Designing a nanobody against a glycine cleavage system repressor

An aspartate on a strand of the target, with a glutamate two places along, marks a distinctly acidic site. The target is the glycine cleavage system transcriptional repressor from Oceanospirillaceae, or possibly one domain of it, and the binder is a nanobody.

Target sequence: MNTVVISFIADDKPGLVNLISTTVSQHDGNWLESSLSHLAGKFAGVVVVQISAEKAEALIGSLKALSDKGIRLNAEIASSGATEVEYRAATLDLIGHDKPGIVRDISNTLAQMGVNLAKLTTEITPGSMSSELLFKAQGQLQIPTTTDIHDLQDAIERLASDLMVDIEIE

Starting binder: EVQLVESGGGLVQAGGSLRLSCAASGSISNFKYSRWYRQAPGKQRELVASITRSGRTRYVDSVKGRFTISRDNAENTLYLQMNSLKPEDTAVYYCWDLEGINSSDDYWGQGTQVTVSS

A model of the two together, with the target as the first chain:
Amino acid sequence: MNTVVISFIADDKPGLVNLISTTVSQHDGNWLESSLSHLAGKFAGVVVVQISAEKAEALIGSLKALSDKGIRLNAEIASSGATEVEYRAATLDLIGHDKPGIVRDISNTLAQMGVNLAKLTTEITPGSMSSELLFKAQGQLQIPTTTDIHDLQDAIERLASDLMVDIEIE
Amino acid sequence: EVQLVESGGGLVQAGGSLRLSCAASGSISNFKYSRWYRQAPGKQRELVASITRSGRTRYVDSVKGRFTISRDNAENTLYLQMNSLKPEDTAVYYCWDLEGINSSDDYWGQGTQVTVSS
């Protein structure tokens, strides 16, 4: 059995998931994890499919042919190399006024400490009585057991002060 | 309906102190992501201080060491202790709260005037 990782983007319209899921099913693939979103008039995301090794290339070919229907898609067979890095799972919540560089600064700080950002969701919302936009972020972190959680919290506190945002790690 | 109401503003001489309060009415159970803002005449509203759900606090440089944000969840009240006040601190002060990061609703108070005379 092979694992195939699919990424795609298309103009948002009804039936996109159906087209992709039908193609997967026609090759006897099994749709596992996925993360899909409508953003800025596009529909895009990542899908993990389990499929027999003998059918994987045919599936990938059929998925790439969906370009005729306006779906730009990449697919790769995932490597089976598991890392043995032990980690602690944590969540990151962030809220503040929108400004350039928030994601860059957070991701750089996490990378410097070896922390993997396994999932990140961000959104911009208008304030209720203000023209200012709120930036909100939620992340799932994988913190190596070799990383001191207090050192991470100190680094995040300095970042929060520099950006004037509120950050929680739990 | 949720309402935030500021109090404790007034006229004070430079070097003096004031304690602002922000009381929540209605169904707000706790202050979670809360802030004080201020707006001086002719200027844009600016952040003064914030406090997170876990109680971590932050301050703009101009008020660090002089102002303290805190909350009392038993009284459902947010505070701003303002010490060593300067004429530059003269502004309308507003409290703000966001129930949680997934909440679509934030709440503003109507403001309380702080005037610091030289």

All structures and outcomes here come from computation, and none reflects a measured affinity. Positions run sequentially along each chain, without antibody numbering. Each variant makes replacements in the parent sequence, the best binder so far.

1. Up, down or flat: binding after R to M at position 53, S to W at 54 and R to G at 58? Prediction: down, sharply. In the parent's CDR2 loop, R53 forms salt bridges with target D93 and E170, S54 hydrogen-bonds to target E168, and R58 pairs with target E157 and D166. The variant has no reliable pose. Removing two positive charges from an acidic interface is a plausible cause, though the three effects cannot be separated.

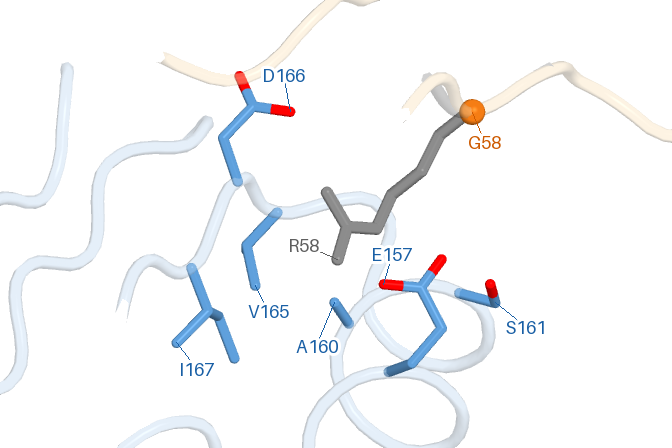
R to G at 58 is overlaid on the parent's pose near target E157 and D166, with the old side chain gray, the new orange and the target blue. Throughout, dashed lines are the polar contacts of just the one model drawn; some don't hold up in repeat predictions, and the text doesn't count them.

2. Does binding rise after R to K at position 35 and I to P at 101? Prediction: no, it falls steeply. Binder R35 pairs with target D166, while binder I101 rests against target D93 and Q138. The variant cannot be placed with confidence. Lysine keeps the charge but has less reach and fewer hydrogen-bond donors, and proline restricts the backbone; either could matter.

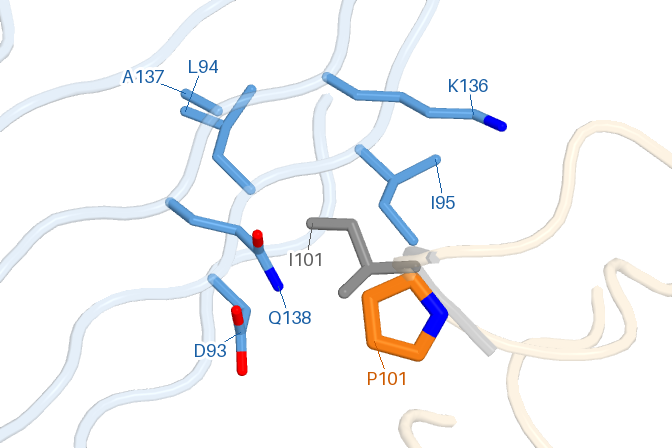
I to P at 101 is shown with target D93, K136 and Q138.

3. Is the target held more firmly after T to D at position 52 and R to L at 58? Prediction: no, far less firmly. Binder T52 lies against target D166 and E168, hydrogen-bonding to the latter. The new pose is uncertain, but aspartate would probably be repelled by both acids, and leucine cannot make the salt bridges of binder R58.

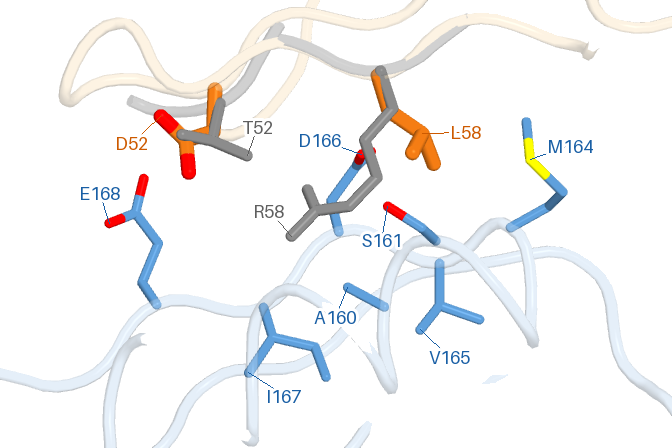
T to D at 52 and R to L at 58 are overlaid on the parent's pose near target D166 and E168.

4. Would Y to N at position 33, S to D at 50 and R to F at 56 raise or lower binding? Prediction: most likely lower it greatly. The parent's Y33 covers target I95 and E168, its S50 hydrogen-bonds to target D166, and its R56 pairs with target E157. No dependable pose emerges. The lost ring, added acid and lost positive charge may each contribute.

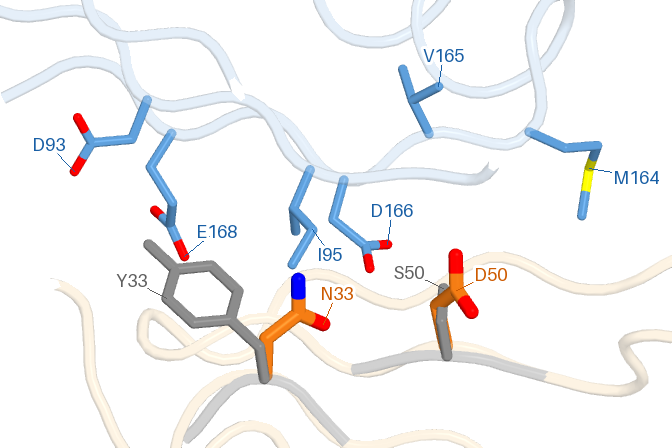
Y to N at 33 and S to D at 50 are overlaid on the parent's pose near target I95 and D166.

5. Does binding go up, go down or stay flat with S to Y at position 54 and R to E at 56? Prediction: down. The pose is again unresolved. A bulky tyrosine may disturb the hydrogen bonds from binder S54 to target E168, while glutamate would put a like charge where binder R56 meets target E157.

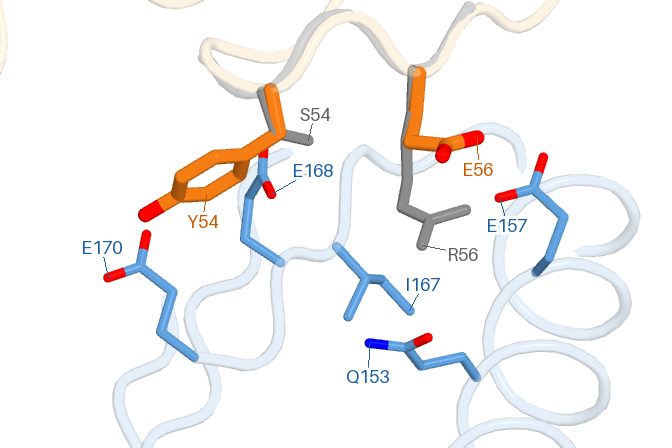
S to Y at 54 and R to E at 56 are overlaid on the parent's pose near target E157 and E168.

6. Does binding rise after R to K at position 53? Prediction: yes, it rises. Binder K53 makes no lasting contact, but binder K32 takes over the salt bridges to target D93 and E170, and binder Y33 gains target D166. Other contacts disappear, including that of binder L98 with target I95. The shorter side chain may let K32 in, though the contacts do not fully explain the gain. This variant becomes the parent.

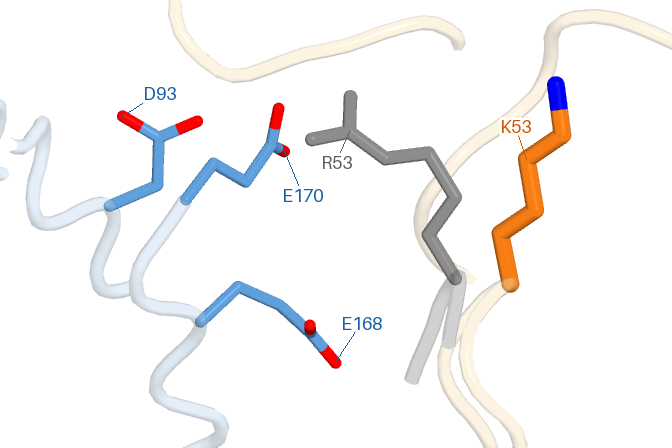
R to K at 53 is shown with target D93, E168 and E170.

7. Is the target gripped more firmly with R to G at position 35, S to T at 50 and Y to F at 59? Prediction: no, much less firmly. The parent's R35 and S50 both engage target D166, and its R35 also hydrogen-bonds to the backbone of target I95. Binder Y59 only grazes target M164. With no trustworthy pose, the lost arginine is a likely but unproven cause. The parent stays.

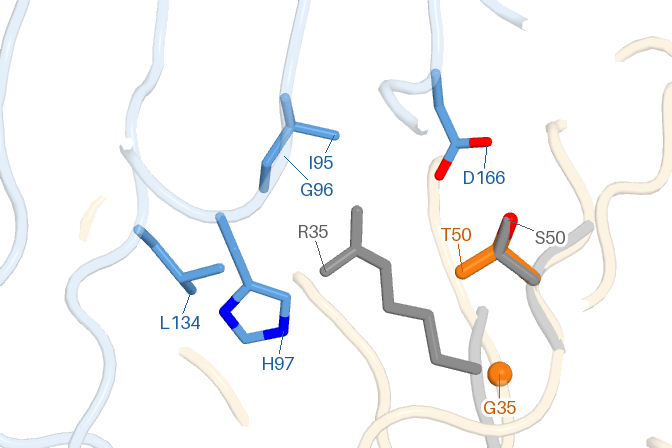
R to G at 35 and S to T at 50 are overlaid on the parent's pose near target I95 and D166.

8. Would I to P at position 101, alone, raise or lower binding? Prediction: lower it, most likely. Binder I101 touches target D93, I95 and K136; proline keeps D93 and K136 but loses I95. That hydrophobic contact may matter in this parent, which is retained. The drop is milder than in variant 2, suggesting that lysine at binder position 35 added to that loss, although the parents differ.

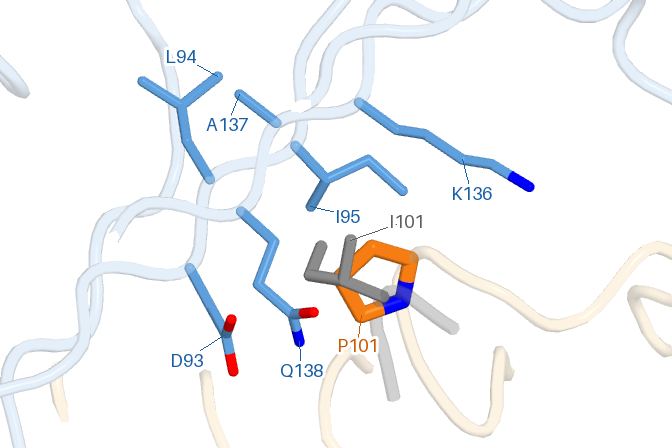
I to P at 101 is shown with target D93, I95 and K136.

9. Up, down or flat: binding after S to K at position 54, R to S at 56 and R to A at 58? Prediction: far down. In the parent, S54 hydrogen-bonds to target E168, R56 and R58 bond to the backbone of target I167 and V165 respectively, and R58 pairs with target E157. The variant finds no convincing pose. Small side chains probably cannot span these distances, and the added lysine does not compensate.

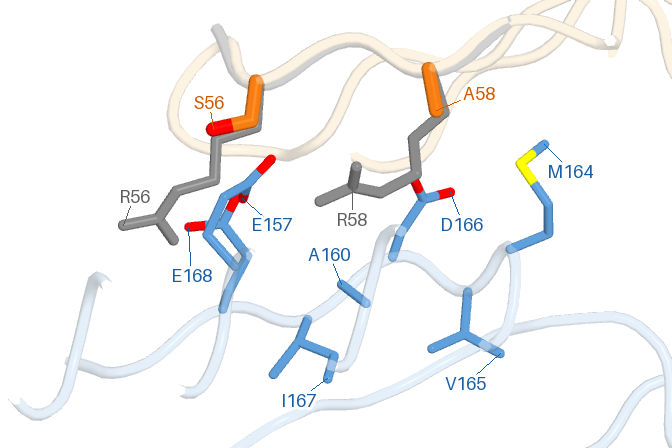
R to S at 56 and R to A at 58 are overlaid on the parent's pose near target E157, V165 and I167.

10. Does binding rise with R to V at position 35, S to R at 54 and R to N at 58? Prediction: no, it falls heavily. Two binder arginines that pair with target D166 and E157 are gone, and the new pose is doubtful. An arginine elsewhere does not rescue the design, which suggests that the placement of charge matters.

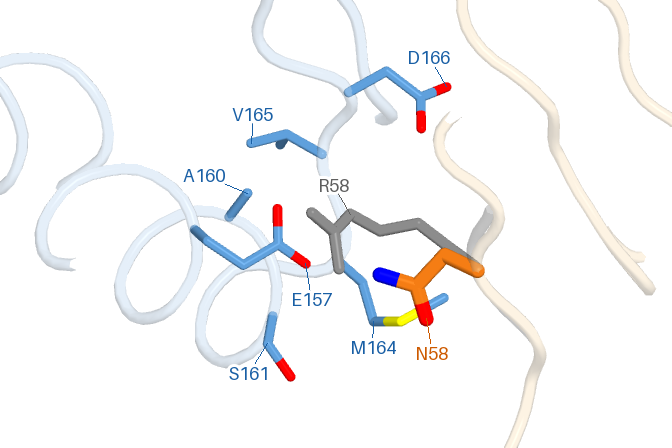
R to N at 58 is overlaid on the parent's pose near target E157, V165 and D166.

11. Is the target bound more firmly after R to F at position 56, R to H at 58 and L to V at 98? Prediction: no, far less firmly. The binder shifts: its F56 leaves the backbone of target I167 for H150 and Q153, its H58 trades target E157 and V165 for S161, and its V98 sits against target I95. Salt bridges from binder K32 to target E170 and binder R35 to target D166 also break. The new packing apparently cannot replace these charge pairs.

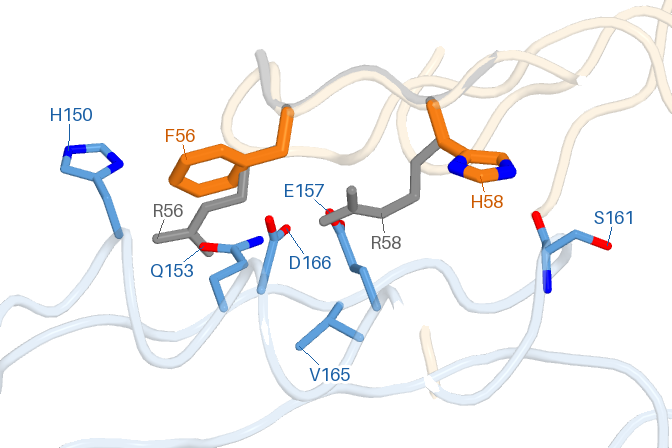
R to F at 56 and R to H at 58 appear near target H150, Q153 and S161, with the old binder overlaid on the new pose.

12. Would Y to F at position 33 and N to F at 102 raise or lower binding? Prediction: raise it, most likely. Binder Y33 touches target I95 and D166, whereas F33 also reaches D93, L94, I167 and E168. Binder F102 gives up a hydrogen bond to target Q138 and lies across target T121 to E123 and K136 to Q138. Binder K53 now pairs with target E170. Flat rings plausibly suit these strand surfaces, though neither replacement is tested alone. Both enter the parent.

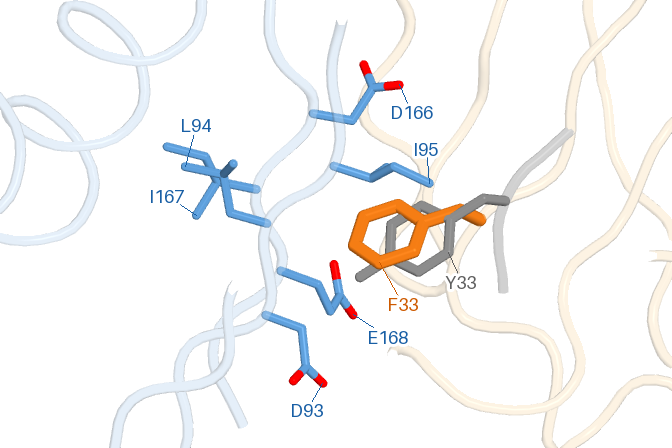
Y to F at 33 is shown with target D93, I95, D166 and E168.

13. Is binding up, down or flat after T to V at position 52? Prediction: essentially flat. Valine, similar in shape to threonine, exchanges a hydrogen bond to target E168 for packing against target D166 and E168, while binder F33 loses target I167. The hydroxyl seems dispensable, but the parent keeps its threonine.

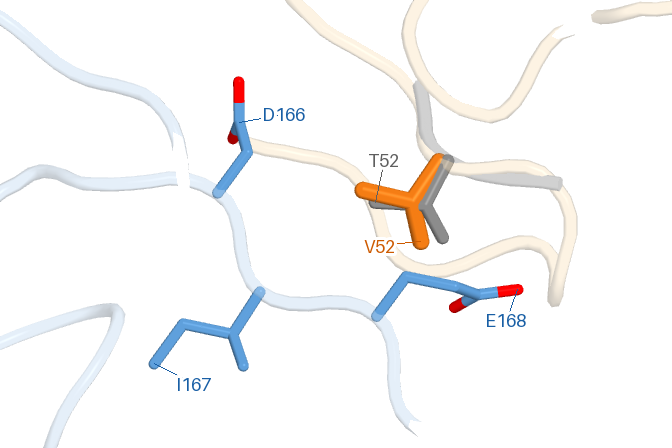
T to V at 52 is shown with target D166 and E168.

14. Does binding rise after S to A at position 29, T to V at 52 and I to P at 101? Prediction: yes, it rises. Binder position 29 has no stable contact either way, and V52 packs as in variant 13. Binder position 101 moves from target K136 and Q138 to D93 and A137. Binder R35 gains target I95, and binder Q44 hydrogen-bonds to target S131. Unlike in variant 8, proline costs no contact with target I95, which may explain its tolerance here, but the source of the gain is unclear. All three are carried forward.

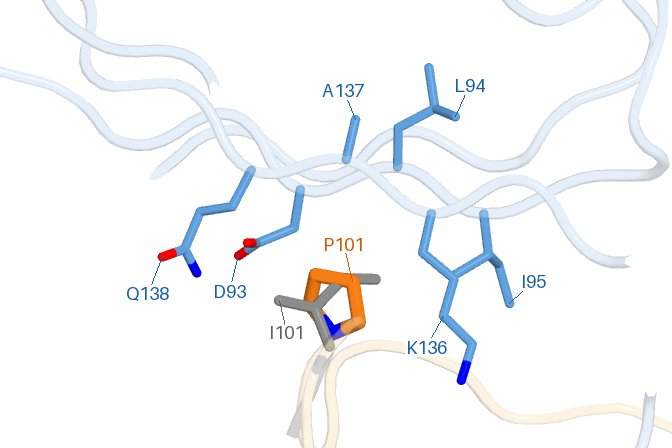
I to P at 101 is shown with target D93, A137 and Q138.

15. Is the target held more firmly with R to V at position 35 and K to E at 53? Prediction: no, much less firmly. The parent's R35 engages target I95 and D166, and its K53 engages target E168 and E170. Neither new residue holds a contact, the binder shifts, and its K32 loses target D93. Lost salt bridges and repulsion between acids are likely reasons. The parent stands.

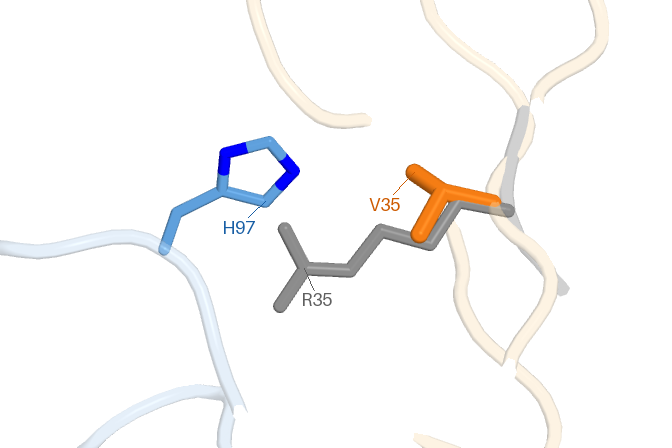
R to V at 35 appears near target H97, with the old binder overlaid on the new pose.

The best design is variant 14, predicted to bind far better than the start, with a confidently modelled interface. It carries A29, F33, V52, K53, P101 and F102.

Final binder: EVQLVESGGGLVQAGGSLRLSCAASGSIANFKFSRWYRQAPGKQRELVASIVKSGRTRYVDSVKGRFTISRDNAENTLYLQMNSLKPEDTAVYYCWDLEGPFSSDDYWGQGTQVTVSS

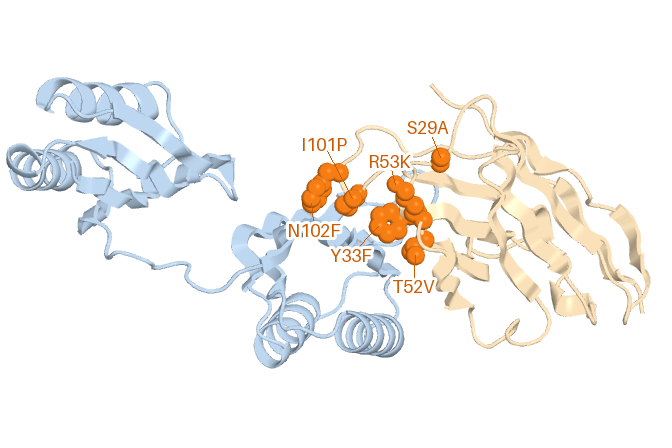
The final complex shows the target in pale blue, the binder in pale orange and the side chains that differ from the start as orange spheres.

The predictions favor positive side chains facing the target's acids: binder R35 and R58 at target D166, binder K32 at target D93 and E170, and binder K53 at target E170. They also favor keeping binder R56 near target E157, and small hydrogen-bonding serines at binder positions 50 and 54 for target D166 and E168.

The favored packing comes from binder F33 over target I95 and binder F102 across target T121 to E123 and K136 to Q138, a pair tested only together. Binder position 52 accepts threonine or valine, while proline at 101 depends on its context.

The predictions argue against acids at binder positions 50, 52, 53 and 56, large side chains at 54, and giving up the arginines at 35, 56 or 58. These warnings all come from combined replacements, so the overall pattern is firmer than the case for any one position.